# Nanobody designs against a Lactococcus Myb-like domain-containing protein

Target sequence: MASRTRRKTEAGMTYRNWDESEEKKLYELSTKGFSDSEISLMIDRSVSAIANRRYFLRERGDWDKIAEGGDEI

Starting nanobody, numbered sequentially along the chain: QVQLAESGGGLVQAGGSLRLSCAASGRTSSIILMGWFRQAPGKERDFVAGIRVDGGRTYYADSVKGRFTITRDNYKNTLYLQMDSLKPEDTAVYYCKGITYDIRTGEYDAVWGQGTLVTVSS

Co-folded model of the target and the binder:
Amino acid sequence: MASRTRRKTEAGMTYRNWDESEEKKLYELSTKGFSDSEISLMIDRSVSAIANRRYFLRERGDWDKIAEGGDEI
Amino acid sequence: QVQLAESGGGLVQAGGSLRLSCAASGRTSSIILMGWFRQAPGKERDFVAGIRVDGGRTYYADSVKGRFTITRDNYKNTLYLQMDSLKPEDTAVYYCKGITYDIRTGEYDAVWGQGTLVTVSS
């Protein structure tokens, strides 16, 4: 009987950390009025990941800082 | 410089089917994502289904999963929504939307069709 390999999560199955460029894209698309469903297709993140990340950034007061580039460095 | 034109709306009995079409014209090579939205009277415009031009990945609102199918004809630049097992709560104006990306400016933008009315009677 031929071996059937279920697609296995490998090291790449981990939650992807949000990097600065992804967060900038999230902010830009959100402020342009795209829905979370559309943003999900464009960023390739789940709708819940997008909603949760936006909520997290707002809770920390970091959301509006993204527009400013957020860099004093 | 993208234009979208919907067609296929109408009156249908509950349990019935309709197929919506959305023809894209103009600078269609800039389109990266297309989708359908709907707006019932007094409600917000809600996402229904979307499809990436690259790779064809789709996403559906939970309320339509298993009943609606989004497809795109690559050569005709035409988006379709097959709507089966229609319910009265599906009654809405359905809008086609395209999302464009300009690689020279890095700008995302959106274009909407004019909408097509779908009425599902009980």

All complexes described here are computer models, and the binding outcomes are predicted from them rather than measured.

## 1. Tyr59Trp

The nanobody's Tyr59, in CDR2, lies against Ser37, Leu41 and Val47, all in target helices. With tryptophan there, predicted affinity decreases and the model finds no reliable docking. The larger ring may be too bulky for this patch.

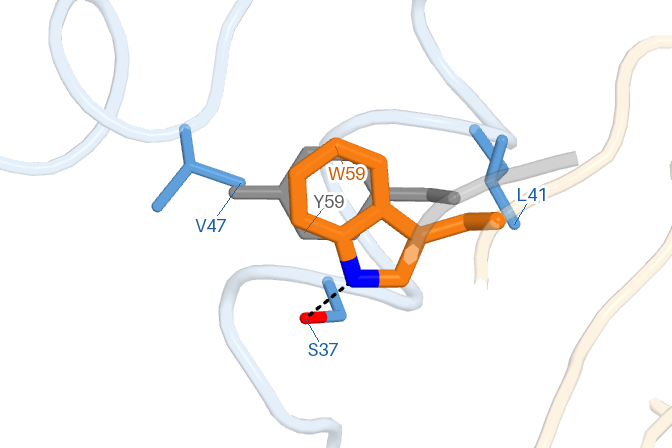
Tyr59Trp near Ser37, Leu41 and Val47, with the old side chain gray, the new one orange and target residues blue. Only one of the repeated predictions is pictured each time, with dashes for its possible hydrogen bonds; the text counts only contacts that most of the models share.

## 2. Arg52Thr/Arg57Leu

Both CDR2 arginines touch the target's Leu41. Arg52 also hydrogen-bonds to its backbone, while Arg57 bonds to the Ser40 backbone and pairs with Asp44. Replacing them decreases predicted affinity and leaves the binding mode uncertain. Losing these polar links is a plausible cause, though the two mutations cannot be separated.

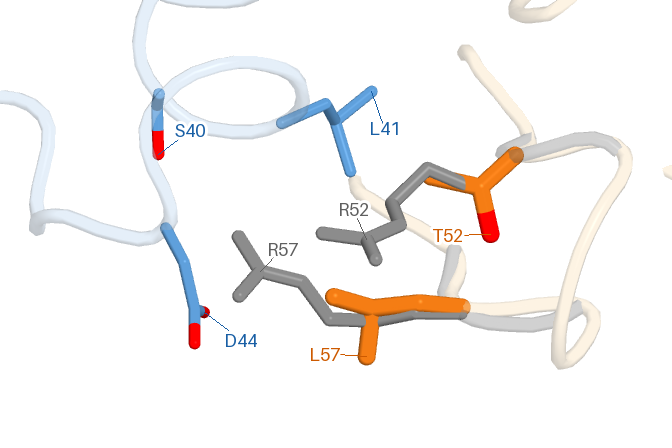
Arg52Thr/Arg57Leu overlaid on the baseline pose, with target Ser40, Leu41 and Asp44.

## 3. Leu33Tyr

In CDR1, Leu33 rests on the target's Leu41. Predicted affinity decreases with tyrosine, and no convincing complex emerges. A rigid ring probably needs more room than this spot offers.

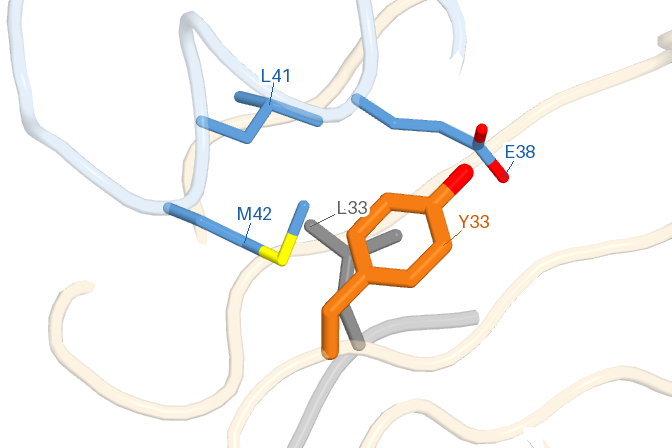
Leu33Tyr beside target Glu38, Leu41 and Met42.

## 4. Tyr59Trp/Ile99Met

This design changes Tyr59, on the target's Ser37, Leu41 and Val47, together with CDR3's Ile99, which contacts Phe34, Glu38 and Met42. Predicted affinity decreases, with no dependable pose. Tryptophan did the same alone, so we learn little about methionine.

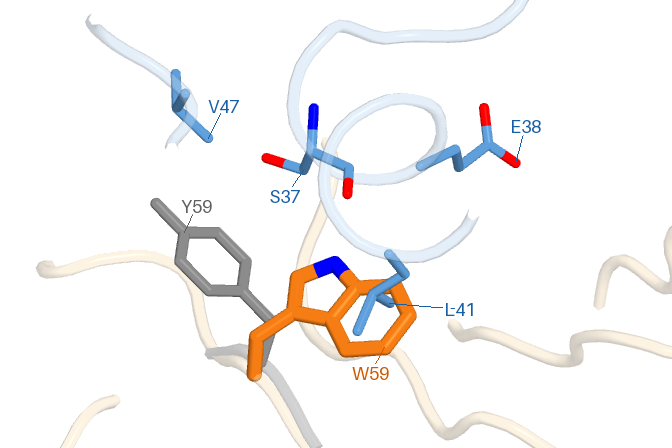
Tyr59Trp overlaid on the baseline pose, with target Ser37, Glu38, Leu41 and Val47.

## 5. Ala110Glu

Ala110 in CDR3 sits against Phe34, in a target loop. Glutamate leaves predicted affinity essentially unchanged. It only grazes Phe34 and finds no charged partner, so the starting sequence remains the baseline.

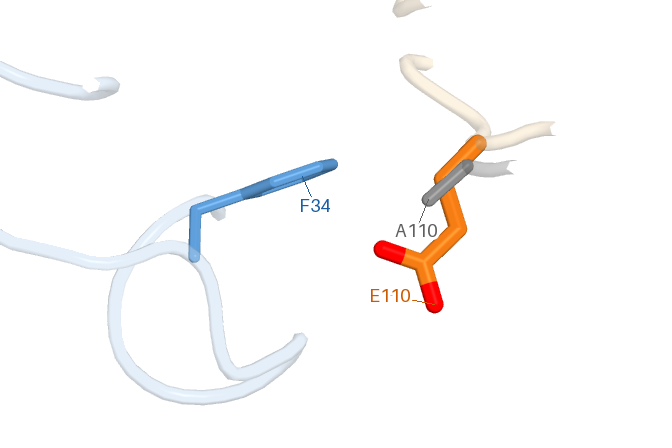
Ala110Glu next to target Phe34.

## 6. Asp109Asn

The neighboring Asp109 just brushes the target's Phe34. Removing its charge makes no real difference to predicted affinity. Asparagine keeps the same marginal contact, suggesting that this charge contributes little.

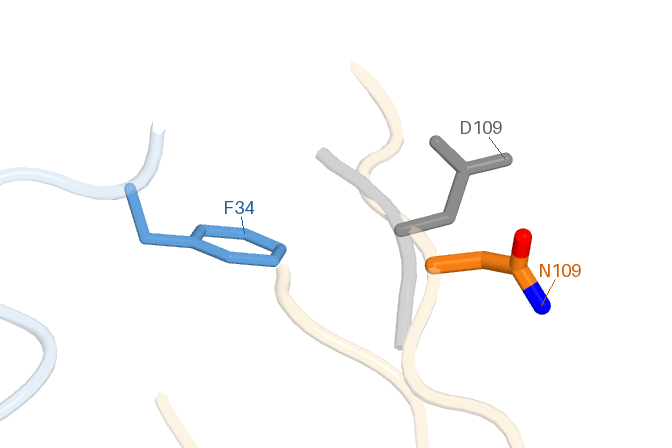
Asp109Asn near target Phe34.

## 7. Glu107Asp

CDR3's Glu107 lies near another negative charge, the target's Glu28. When it is shortened to aspartate, predicted affinity holds steady. The new side chain has no consistent target contact, and any repulsion relieved seems too small to matter.

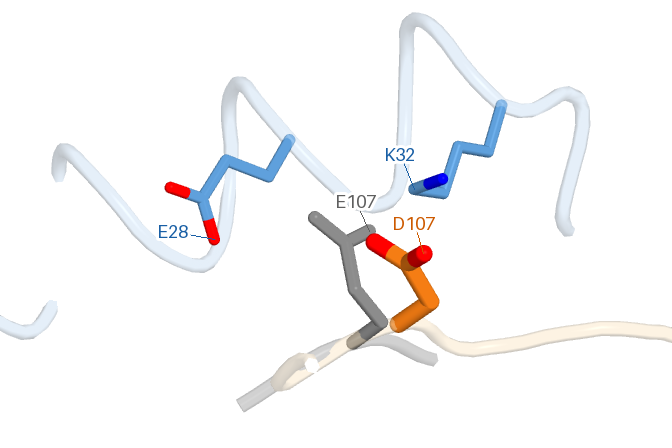
Glu107Asp with target Glu28 and Lys32.

## 8. Leu33Ala

Here Leu33, which leans on the target's Leu41, is trimmed to a methyl group. Predicted affinity stays about level, and the baseline is retained. Alanine only skims the target's Met42, while Arg52 loses its bond to the Leu41 backbone and Tyr59 its contact with Leu41. These interactions appear dispensable here.

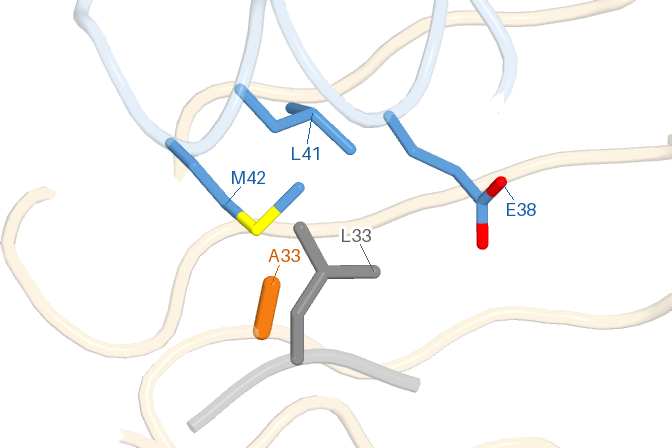
Leu33Ala near target Glu38, Leu41 and Met42.

## 9. Leu33Trp

The same leucine, against the target's Leu41, now becomes tryptophan. Predicted affinity decreases, and the nanobody cannot be placed with confidence. Since alanine is tolerated and both aromatics are not, size is the likely limit.

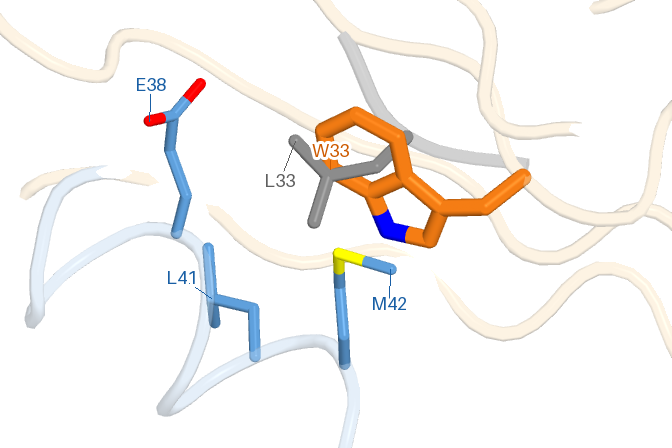
Leu33Trp alongside target Glu38, Leu41 and Met42.

## 10. Tyr59Leu

Leucine replaces the tyrosine spanning the target's Ser37, Leu41 and Val47. Predicted affinity increases sharply, making this the new baseline. Leu59 keeps Ser37 and Leu41 but gives up Val47, and the nanobody's Leu33 now also reaches the target's Glu38. A smaller, branched hydrophobe may let the nanobody settle more snugly onto the helix.

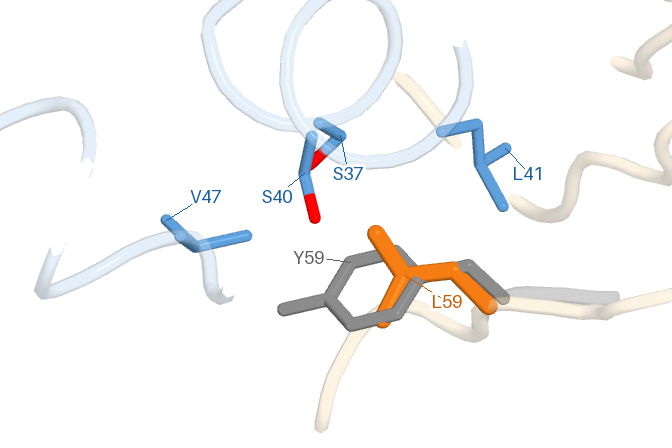
Tyr59Leu with target Ser37, Ser40, Leu41 and Val47.

## 11. Tyr108Glu

In this baseline, CDR3's Tyr108 touches the target's Lys25, Leu29, Phe34 and Met42, and hydrogen-bonds to Lys25. Glutamate brings a large decrease in predicted affinity and no trustworthy pose. It removes a broad ring and offers a charge to a mostly hydrophobic patch, which probably explains the loss.

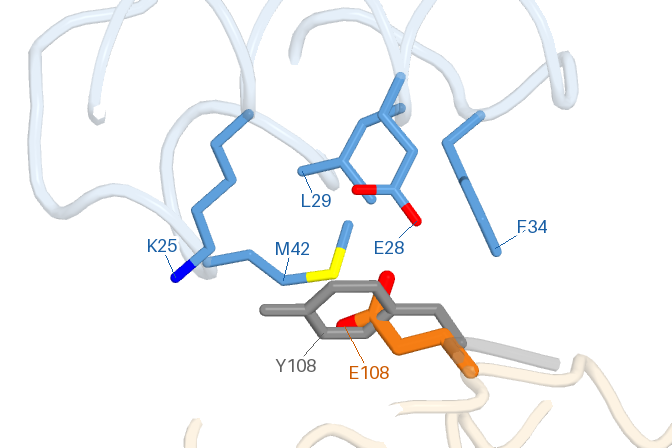
Tyr108Glu overlaid on the baseline pose, with target Lys25, Glu28, Leu29, Phe34 and Met42.

## 12. Leu33Ala/Ala110His

Leu33 now contacts the target's Glu38 and Leu41, whereas Ala110 hardly reaches Phe34. With both mutated, predicted affinity increases, and the pair joins the baseline.

His110 lies against Phe34 and hydrogen-bonds to the backbone of the target's Lys32. Ala33 retains only a glancing contact with Leu41, and Tyr108 loses its interactions with Lys25. Histidine's contacts make it an attractive explanation, but Leu33Ala was neutral only in an earlier background, so neither mutation can take the credit alone.

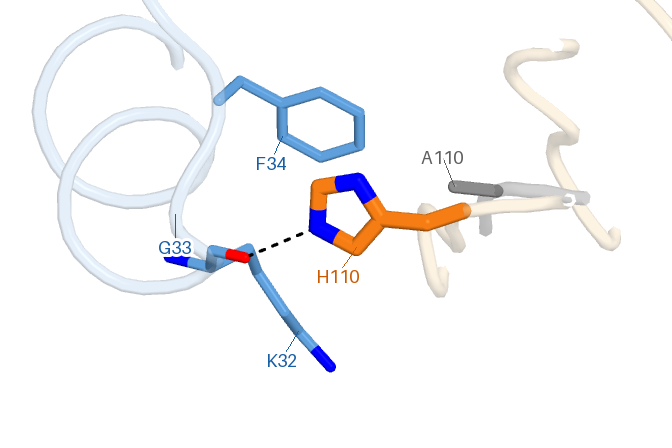
Ala110His beside target Lys32, Gly33 and Phe34.

## 13. Ile99Arg/Tyr108Trp

Ile99 contacts the target's Phe34, Glu38 and Met42, and Tyr108 covers Leu29 and Phe34. Changing both decreases predicted affinity steeply, leaving no well-defined complex. Arginine could in principle pair with Glu38, but its charge may be poorly placed among the hydrophobes. Tryptophan may also crowd the site, and either could be responsible.

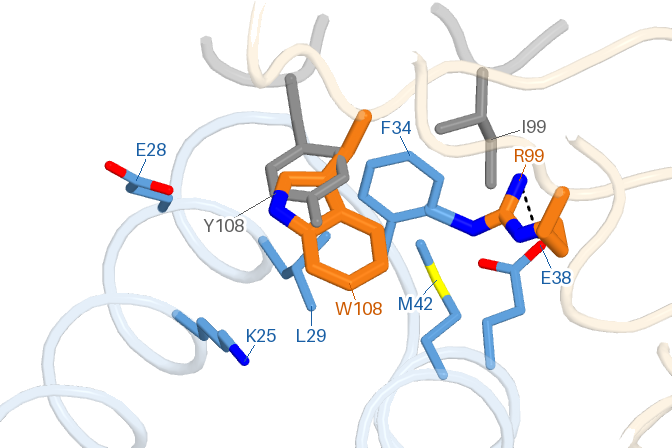
Ile99Arg/Tyr108Trp with target Lys25, Glu28, Leu29, Phe34, Glu38 and Met42.

## 14. Ile99Asn

This time Ile99 alone is changed, at its contact with the target's Phe34, Glu38 and Met42. The decrease in predicted affinity is large, and the docking becomes unreliable. Asparagine is similar in size but polar, which points to a need for nonpolar packing here.

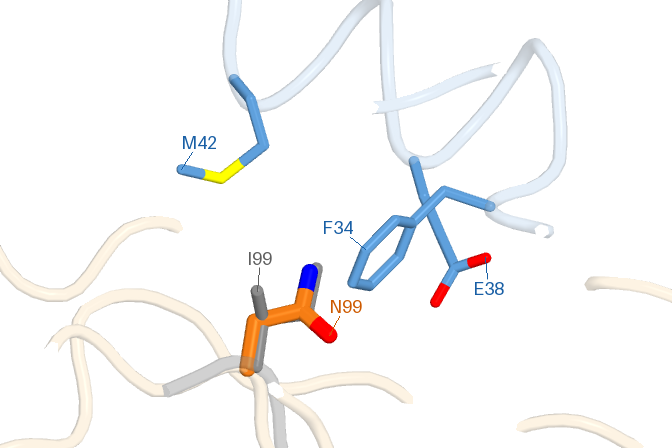
Ile99Asn overlaid on the baseline pose, with target Phe34, Glu38 and Met42.

## 15. Ile32Met

The nanobody's Ile32, in CDR1, touches the target's Met42. Methionine increases predicted affinity and is carried into the baseline. It keeps that contact, and Tyr108 regains its own with Met42. A flexible, unbranched chain may allow both loops to close around this target residue.

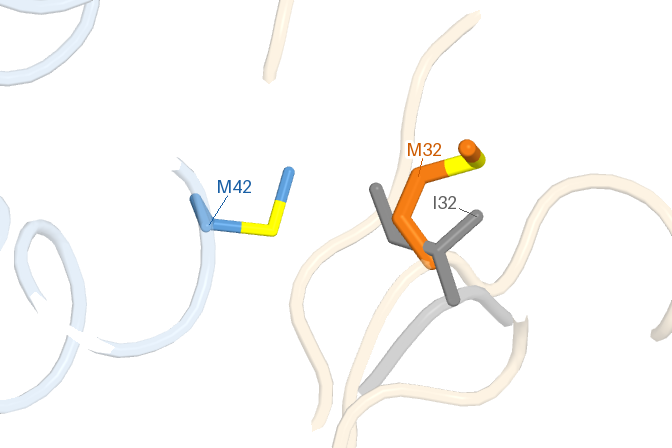
Ile32Met against target Met42.

## 16. Leu59Pro

Leu59 sits on the target's Ser37 and Leu41. With proline, predicted affinity decreases. Only the Leu41 contact remains, probably because proline has less reach, and it may also strain the nanobody's backbone.

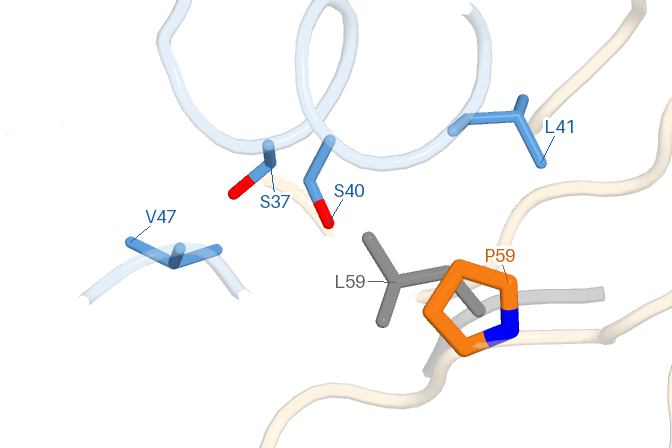
Leu59Pro with target Ser37, Ser40, Leu41 and Val47.

## 17. Met32Tyr

Tyrosine replaces the nanobody's Met32, which lies against the target's Met42. Predicted affinity decreases, even though Tyr32 keeps the contact and adds a hydrogen bond to the Met42 backbone. The contacts do not explain this result.

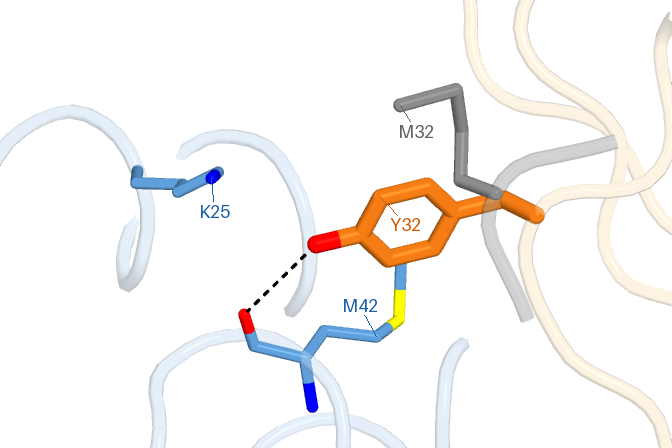
Met32Tyr near target Lys25 and Met42.

## 18. Leu59Tyr

Leu59, on the target's Ser37 and Leu41, reverts to the original tyrosine. Predicted affinity decreases. The ring touches Ser37 and Val47 but misses Leu41, and Tyr108 loses Met42. This suggests that the bulkier residue shifts how the whole nanobody sits.

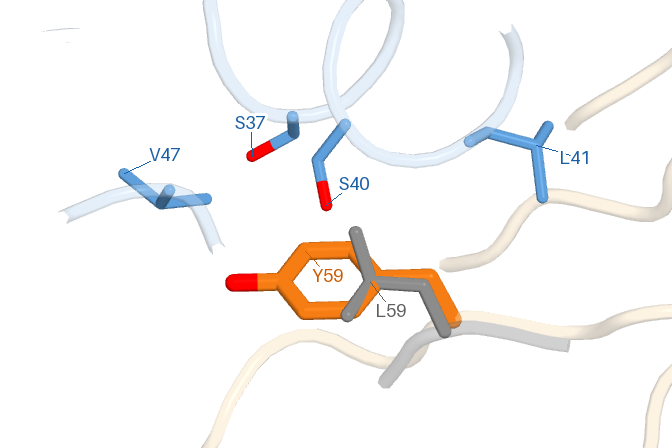
Leu59Tyr beside target Ser37, Ser40, Leu41 and Val47.

## 19. Leu59Phe

Phenylalanine takes the place of Leu59 against the target's Ser37 and Leu41. Here predicted affinity decreases greatly. Like tyrosine, it trades Leu41 for Val47, which implicates the ring itself rather than the hydroxyl. Why it fares worse than tyrosine is unclear from the contacts.

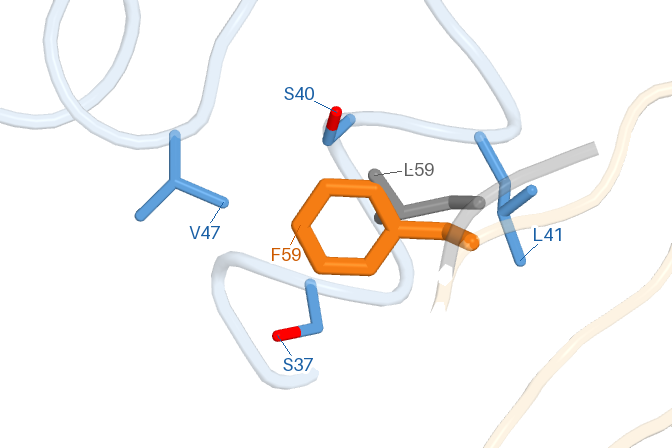
Leu59Phe near target Ser37, Ser40, Leu41 and Val47.

## What the predictions favor

Design 15 is the best overall, carrying Ile32Met/Leu33Ala/Tyr59Leu/Ala110His. Its predicted affinity is far above that of the starting nanobody, although the modeled interface is only moderately certain.

Final sequence: QVQLAESGGGLVQAGGSLRLSCAASGRTSSIMAMGWFRQAPGKERDFVAGIRVDGGRTLYADSVKGRFTITRDNYKNTLYLQMDSLKPEDTAVYYCKGITYDIRTGEYDHVWGQGTLVTVSS

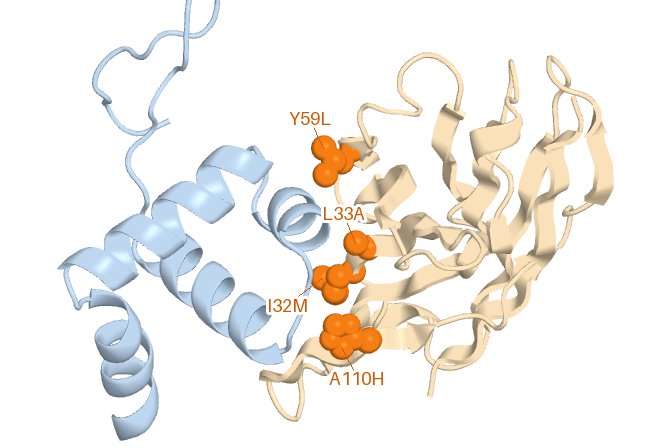
The final complex, with the target pale blue, the nanobody pale orange and the mutated side chains as orange spheres.

The predictions favor well-fitted nonpolar side chains over the target's Leu29, Phe34, Leu41 and Met42. On the nanobody, that means leucine at 59 against Ser37 and Leu41, isoleucine at 99 against Phe34 and Met42, and tyrosine at 108 across Leu29, Phe34 and Met42. Methionine at 32 completes the cover of Met42. Histidine at 110, reaching Phe34 and the Lys32 backbone, is favored in combination with alanine at 33.

Polar links accompany this packing in the final model. The nanobody's Arg52 bonds to the Met42 backbone, and Arg57, Lys97 and Glu107 form salt bridges with the target's Asp44, Glu38 and Lys32, respectively. The arginines look worth keeping, though they were tested only together. Lys97 was never varied, nor were the framework's Phe37 and Phe47, which touch the target's Glu38 and Ser37. Conservative changes at nanobody positions 107 and 109 made little difference in the starting background.

The models argue against aromatic rings at nanobody positions 33 and 59, proline at 59, tyrosine at 32, and polar or charged replacements for the hydrophobic contacts at 99 and 108.